Nanobody design against ribonuclease P protein component 4

The target is ribonuclease P protein component 4: MRRNRGKKPEHQIRIAKERILILFDEAAKMVKEDSALANRYVALARKIGMRYNVRLPTNLKRKVCKYCKAFLQPGVTSSVRLKNGCVRVKCFNCNKMIFYPLRQRDK

The starting binder is a nanobody, numbered sequentially along its chain: EVKLVESGGGLVQPGGSLRLSCAASGSISDFFLIGWYRQTPGKQRDLVADIVPGFPPSYGDSVKGRFTISRDNTKNTVYLQMNSLKPEDTAVYYCYGLRIGGGSYWGQGTQVTVSS

Predicted structure:
């Protein structure tokens, strides 16, 4: 007898997680060559997560601009600065700033 | 060994139609994303259309309503029906796919030229 909290079968969730990781990996490989395609990959990863009820881990969520949804790679499509216990990320696609608290947690 | 091969490109007048085919050497069901991108010289590739199982097909804004993507698993082929072609559609069209186990695959491209 198997229980999956009444949602999706375990193998579908596993496959969705693998696809999400693949898409972020491919976005990182592509972003210097074609940032629009990298953005497409992370948009698809988000759709897969919503379809199969898989939340993106915090470290992947922070690779997507919360305003314009662009893929964020420091030194390519974003900049990262530390100030007063805060991580400041500037998205180069929309020029908006994103602030995260600086404390120990998974990336 | 996975290979994507495009066919069906050519020269067509504005307002005309073409159908592109993309044949996969392995099973097309091994791709969780498959579709078409296009590129003009010196520019980035643009999304034309793609299929992800479990989702409606996606289309680039400039081709919505004119192009239709479909797949035929029994023929191991993805099709792009292009109607109401415009000179702006002139490009090399690439078949593209992401496999379930990872890895991206691009075809060699087929030229589509829309000219009066």
């Amino acid at each position: 007898m198997r229980r999956n909290r009444g949602k999706k079968p375990e193998h579908q969730i596993r496959i969705a997680k693998e696809r999400i990781l693949i898409l972020f990996d491919e976005a990182a490989k592509m972003v210097k060559e074609d940032s629009a395609l990298a953005n497409r990959y992370v948009a698809l990863a988000r759709k897969i997560g919503m379809r199969y009820n898989v939340r993106l881990p915090t470290n992947l969520k922070r690779k997507v601009c919360k305003y314009c949804k662009a893929f964020l790679q420091p030194g390519v499509t974003s900049s990262v600065r530390l100030k007063n216990g805060c991580v400041r990320v500037k998205c180069f696609n929309c020029n908006k700033m994103i602030f995260y608290p600086l404390r120990q947690r998974d990336k | 060994e996975v290979k994507l091969v495009e066919s069906g490109g050519g020269l067509v007048q504005p307002g005309g139609s073409l159908r592109l085919s993309c044949a996969a050497s392995g099973s097309i069901s091994d791709f969780f994303l498959i579709g078409w991108y296009r590129q003009t010289p010196g520019k980035q590739r643009d999304l034309v259309a793609d299929i992800v199982p479990g989702f409606p097909p996606s289309y680039g804004d400039s081709v919505k309503g004119r192009f239709t993507i479909s797949r035929d698993n029994t023929k191991n082929t993805v099709y792009l029906q292009m109607n109401s072609l415009k000179p702006e559609d002139t490009a090399v069209y690439y078949c593209y796919g992401l496999r379930i186990g990872g890895g991206s695959y691009w075809g060699q491209g087929t030229q589509v030229t829309v000219s009066s």

All structures and effects on binding described here are computed predictions, not measurements.

Q: Does F55→L/S58→T/G102→E improve predicted recognition of the target?

A: No, it worsens. In the starting design, our baseline, CDR2's F55 lies against target K47, I48 and R51, S58 hydrogen-bonds to target R40, and CDR3's G102 grazes target I22. The variant cannot be placed reliably, so its contacts cannot show which swap is responsible.

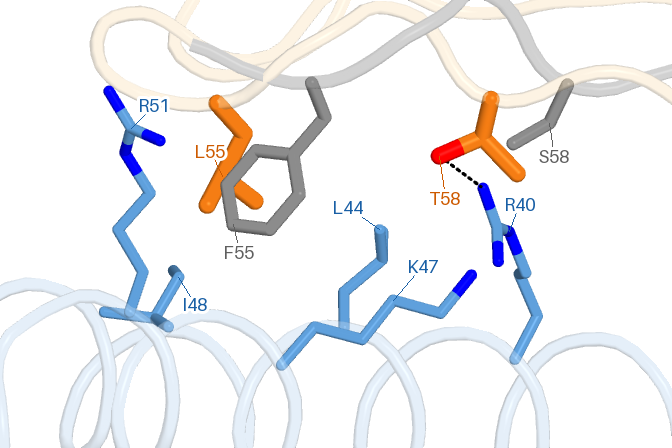
F55→L/S58→T near target R40, K47, I48 and R51, with old side chains gray, new ones orange and target residues blue. Throughout, dashed lines are the polar contacts of just the one model drawn; the text follows the consensus of the predictions, so the two can differ.

Q: How is F32→W expected to affect complex formation?

A: Complex formation is predicted to be disfavoured. F32, in CDR1, rests on target R19, I22 and L23. With tryptophan there is no dependable binding geometry, perhaps because the double ring is too large for this patch.

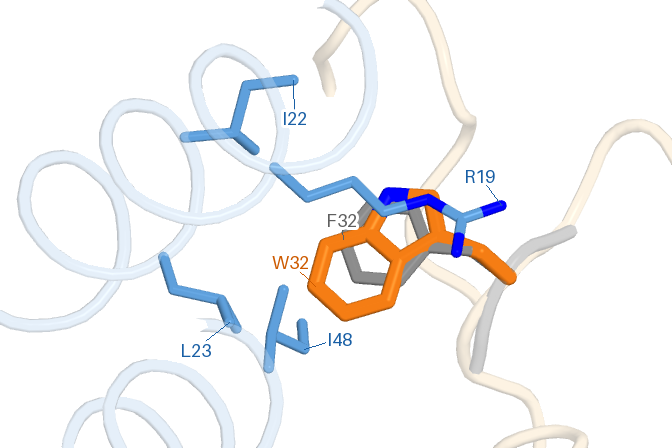
F32→W near target R19, I22 and L23.

Q: Is G102→W/G103→K predicted to strengthen or weaken binding?

A: It is predicted to weaken it greatly. These CDR3 glycines only brush target I22 and E26, respectively. Two large side chains may crowd the loop, although the variant's placement is too uncertain to tell.

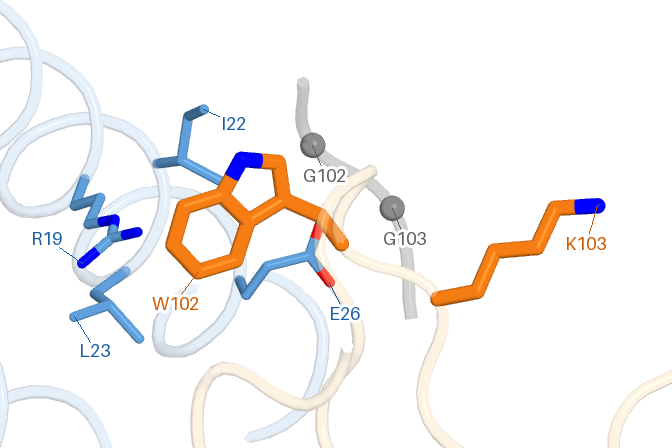
G102→W/G103→K near target I22 and E26.

Q: With D50→E/V52→I, is predicted binding increased, decreased or unchanged?

A: About unchanged. In CDR2, E50 preserves D50's salt bridge to target R40, and I52 covers target L44 as V52 did. Binder S58 loses its hydrogen bond to R40, but the slightly longer side chains seem tolerated. The baseline stays.

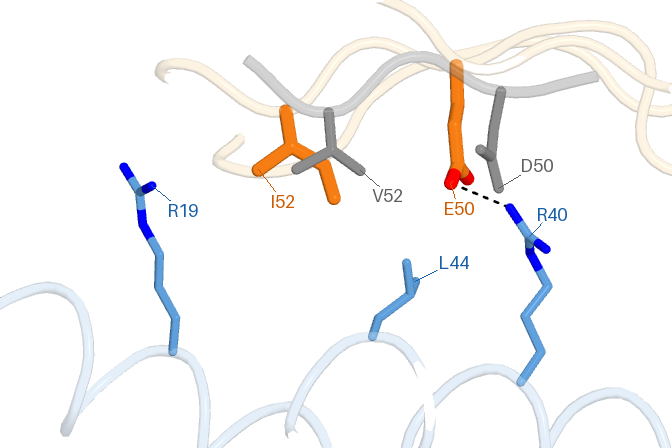
D50→E/V52→I near target R40 and L44.

Q: In which direction does I100→N shift predicted affinity?

A: Sharply upward. I100, in CDR3, makes only glancing contact with target R19 and I22, whereas N100 hydrogen-bonds to R19. A small polar amide probably suits the neighbouring arginine better than a poorly buried hydrocarbon does. This becomes the baseline.

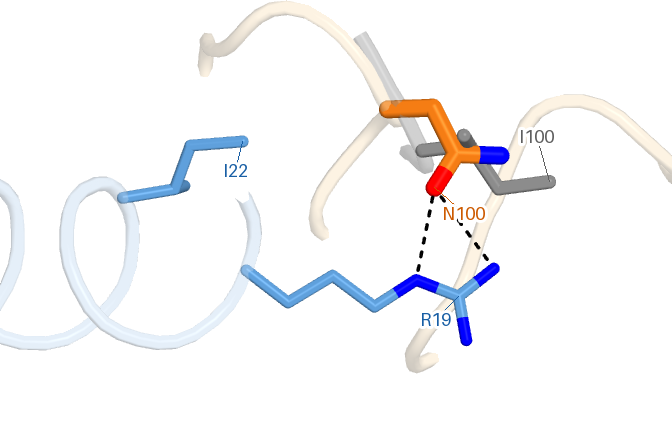
I100→N near target R19 and I22.

Q: Does D50→N improve predicted recognition?

A: No, it becomes much worse. The salt bridge to target R40 disappears, and N50 finds no lasting partner. Asparagine has nearly aspartate's shape but no charge, while glutamate was tolerated earlier, so negative charge appears to be what matters here.

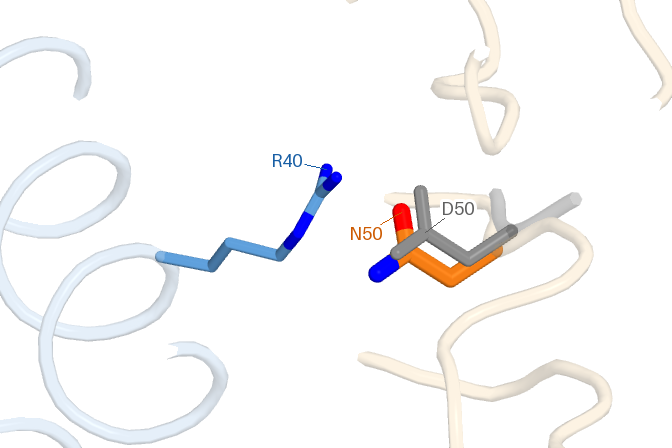
D50→N near target R40.

Q: What is the predicted effect of F55→D/G102→N on complex formation?

A: It is disfavoured. D55 trades the ring's packing against target K47, I48 and R51 for salt bridges to K47 and R51. N102 gives up glycine's faint contact with target I22, while binder N100 gains packing against target R19. Exposed salt bridges may not repay lost nonpolar contact, but either swap could be the cause.

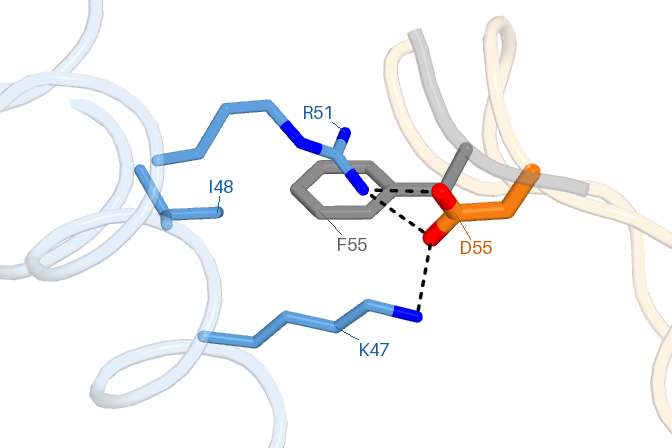
F55→D near target K47, I48 and R51.

Q: Is P53→T/F55→L predicted to strengthen or weaken binding?

A: It is predicted to strengthen it. In CDR2, P53 had no steady partner, and T53 lightly touches target R19 and Y52. L55 keeps F55's contacts with target K47 and R51, though not I48. Binder V52 now reaches I48, and binder L33 gains packing against target Y41 and L44. The loop may settle better, with credit belonging to the pair. Both swaps join the baseline, even though F55→L was part of the setback in round 1.

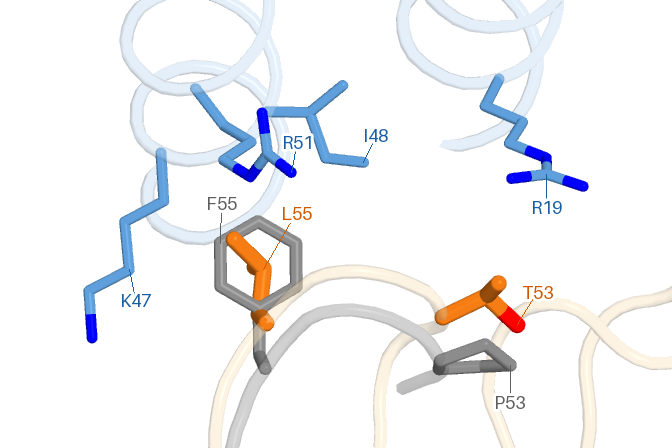
P53→T/F55→L near target R19, K47, I48 and R51.

Q: Does G102→V leave predicted binding increased, decreased or unchanged?

A: Greatly decreased. Valine skims target I22 just as glycine did, and binder L33 loses contact with target L44. The contacts hardly explain so large a drop; branching next to the backbone may strain CDR3.

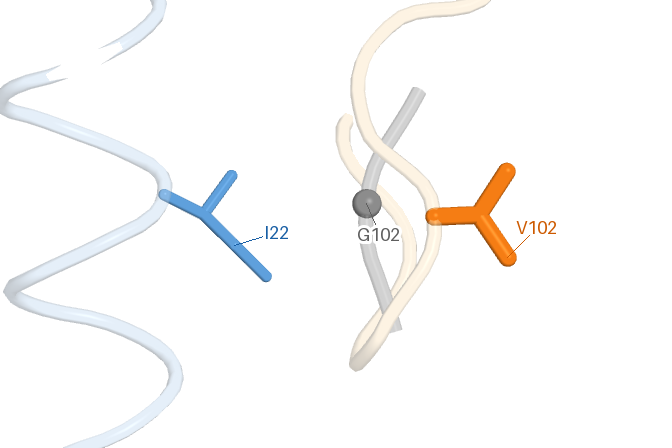
G102→V near target I22.

Q: Which way does L33→V/G101→R/S104→T move predicted affinity?

A: Upward. In CDR3, T104 keeps serine's hydrogen bond to target E26, adds one to target Y41 and nestles against target M30, as suits a residue with both a hydroxyl and a methyl group. In CDR1, V33 retains L33's contact with target L44 but lets go of Y41. R101, like glycine, only grazes target I22.

Elsewhere, binder L55, S58 and Y96 gain contacts with target I48, K47 and Y41, respectively, while N100 loses its hydrogen bond to target R19. T104 is a plausible contributor but is not tested alone. All three swaps enter the baseline.

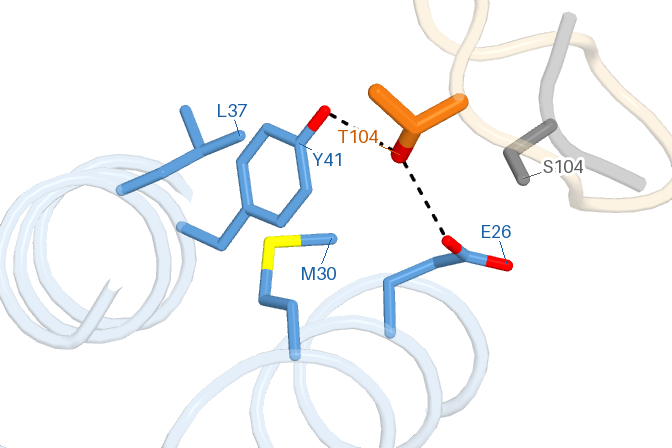
S104→T near target E26, M30 and Y41.

Q: Does F32→Y/Y96→V/N100→E improve predicted recognition?

A: No, it worsens sharply. Y32 hydrogen-bonds to the backbone of target R19 but loses F32's packing on I22. In CDR3, V96 scarcely reaches target L37 and Y41, which tyrosine covered. E100 turns a faint contact with R19 into a salt bridge. The binder shifts, and its L55 leaves target I48. The new polar links apparently cannot offset the lost packing.

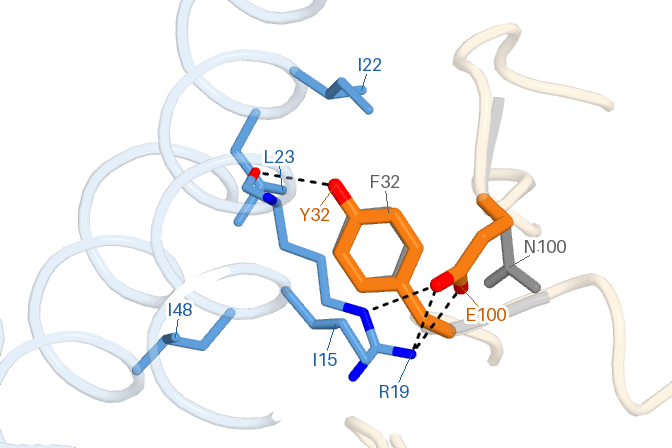
F32→Y/N100→E near target R19, I22 and L23.

Q: How is G54→W/G97→Y/G103→A expected to affect complex formation?

A: It is predicted to be strongly disfavoured. In CDR2, W54 lies against target I15, but glycine's backbone hydrogen bond to target R51 is gone. In CDR3, Y97 loses a slight contact with target Y41, while A103 preserves the backbone bond to target E26. Binder F32 gains target I48 and N100 bonds to R19, yet binder V52 and L55 lose I48 and framework Y37 loses target L37. The added bulk may unseat the loops.

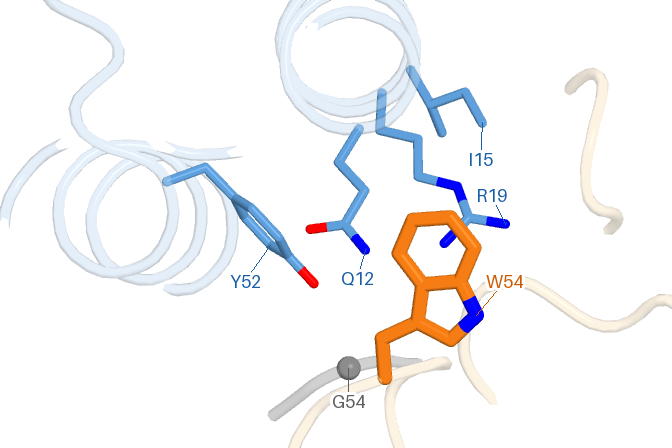
G54→W near target I15, R19 and Y52.

Q: Is G54→K/L55→R predicted to strengthen or weaken binding?

A: It is predicted to weaken it. K54 loses the backbone bond to target R51. R55 still touches R51 but gives up leucine's contacts with target K47 and I48, and the two arginines probably repel. Binder F32 and N100 gain the same contacts as in the previous round, while Y96, L98 and G103 lose their links to target Y41, I22 and E26, respectively.

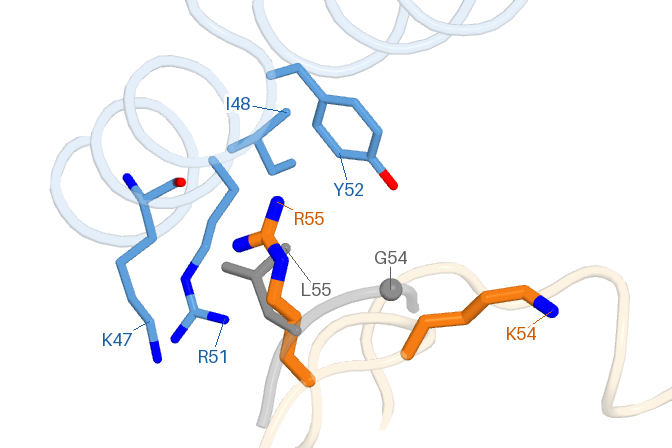
G54→K/L55→R near target K47, I48 and R51.

Q: With F32→E/T53→D/L98→K, is predicted binding increased, decreased or unchanged?

A: Greatly decreased, and no trustworthy pose emerges. In the baseline, F32 and CDR3's L98 both cover target I22 and L23, L98 also meets E26 and Y41, and T53 grazes R19 and Y52. Charges are probably costly to bury against that largely nonpolar patch, though no swap is isolated.

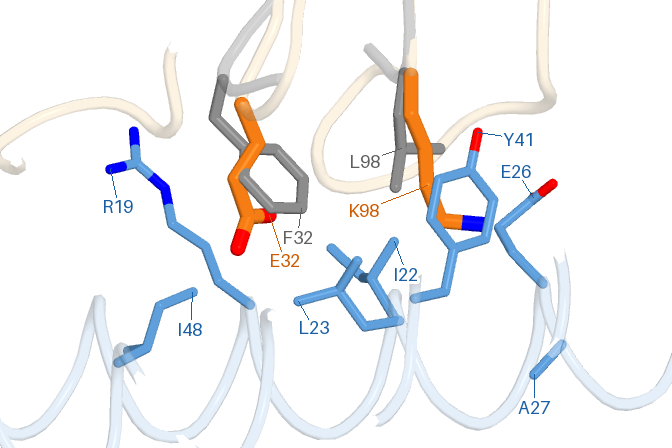
F32→E/L98→K, laid onto the earlier design's pose, near target R19, I22, L23, E26 and Y41.

Q: In which direction does T53→L/G54→S/G103→N shift predicted affinity?

A: Neither; it stays about the same. L53 exchanges light contact with target R19 and Y52 for packing on I48. S54 loses the bond to target R51 and merely brushes Y52. N103 keeps the backbone bond to target E26 and adds a hydrogen bond to K29. Among other changes, binder L55 moves from I48 to Y52, P56 bonds through its backbone to target K47, and T104 leaves target M30. Gains and losses seem to cancel, and the baseline stands.

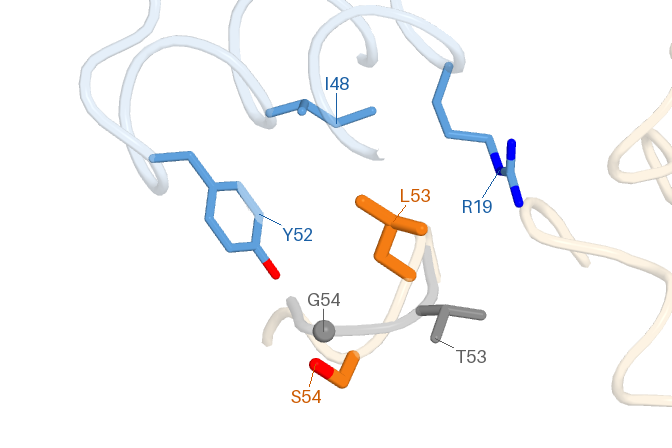
T53→L/G54→S near target R19, I48 and Y52.

Q: Does F32→V/V33→L/G54→R improve predicted recognition?

A: No, it is far poorer. V32 touches the same target residues as F32, with a smaller side chain, and L33 meets target Y41 instead of L44. R54 trades the backbone bond to target R51 for one to Y52 and brings its charge close to target R19. Binder T53 gains a backbone bond to R19, but L55 loses target K47 and framework W106 loses target L37. Repulsion and thinner packing may both contribute.

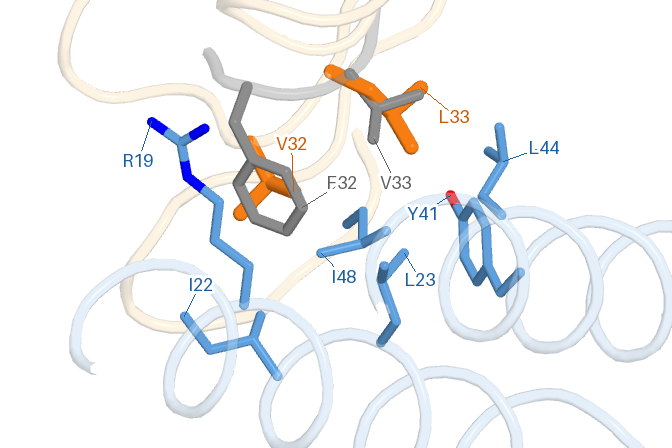
F32→V/V33→L near target R19, I22, L23, Y41 and L44.

Q: What is the predicted effect of L55→F/G102→Y on complex formation?

A: It is strongly disfavoured. F55 covers target K47, I48 and R51 as leucine did, while Y102 loses glycine's light contacts with target I22 and E26. Binder L98 leaves I22, G103 loses its bond to E26, and framework R45 loses a salt bridge to target D34. This hints at a disturbed CDR3, though the swaps are not separated.

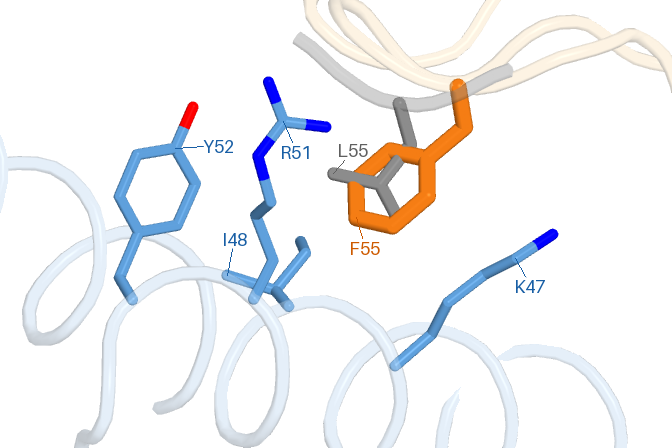
L55→F near target K47, I48 and R51.

Q: Is G102→R predicted to strengthen or weaken binding?

A: Neither; predicted binding stays about the same. R102 has no steady partner where glycine brushed target I22 and E26. Binder R101 now lies against I22, while G103 loses its bond to E26. Size alone therefore cannot explain valine's result here; flexible arginine may simply point away. The baseline is kept.

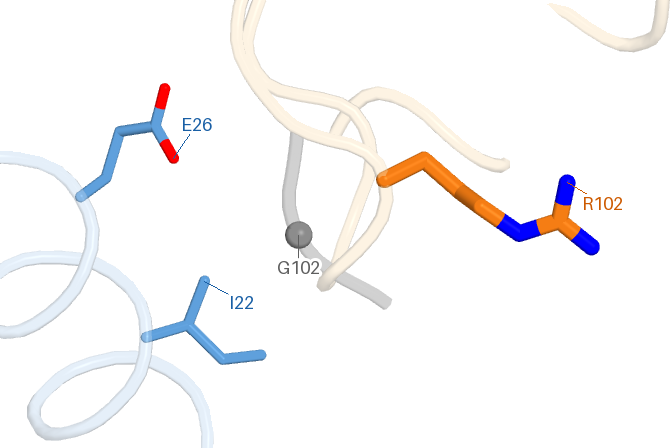
G102→R near target I22 and E26.

The best design overall is the round 10 baseline, carrying L33→V/P53→T/F55→L/I100→N/G101→R/S104→T. It has a confidently modelled interface and is predicted to bind far better than the start.

Its sequence is: EVKLVESGGGLVQPGGSLRLSCAASGSISDFFVIGWYRQTPGKQRDLVADIVTGLPPSYGDSVKGRFTISRDNTKNTVYLQMNSLKPEDTAVYYCYGLRNRGGTYWGQGTQVTVSS

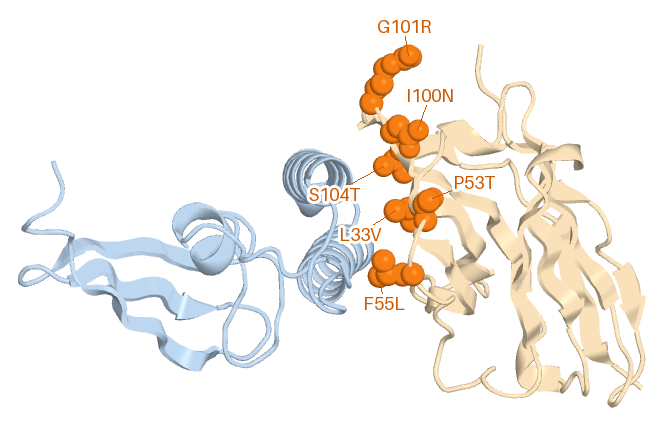
The whole final complex, with the target pale blue, the binder pale orange and side chains that differ from the start as orange spheres.

Q: What does this target want from a binder?

A: The predictions favour nonpolar cover for its helices: F32 and L98 over target I22 and L23, V33 and V52 over L44, and L55 against K47, I48 and R51. Aromatic Y96 covers target Y41 and joins framework Y37 and W106 around L37.

They also favour an acid at binder position 50, facing target R40, and a small polar residue at 100, near R19. Asparagine there gives the clearest single gain, although its hydrogen bond does not persist. Binder T104 links target E26, Y41 and M30, S58 bonds to R40 and K47, and R45 pairs with D34. Binder G54 and G103 supply backbone bonds, though serine and asparagine, respectively, are tolerated in one combination.

The single swaps argue against neutralising binder position 50, tryptophan at 32 and valine at 102. Less certainly, the combined swaps argue against charges at 32, 55 and 98, large or positive residues at 54, and shrinking Y96. A new salt bridge is no assurance of better predicted binding when it comes with lost packing.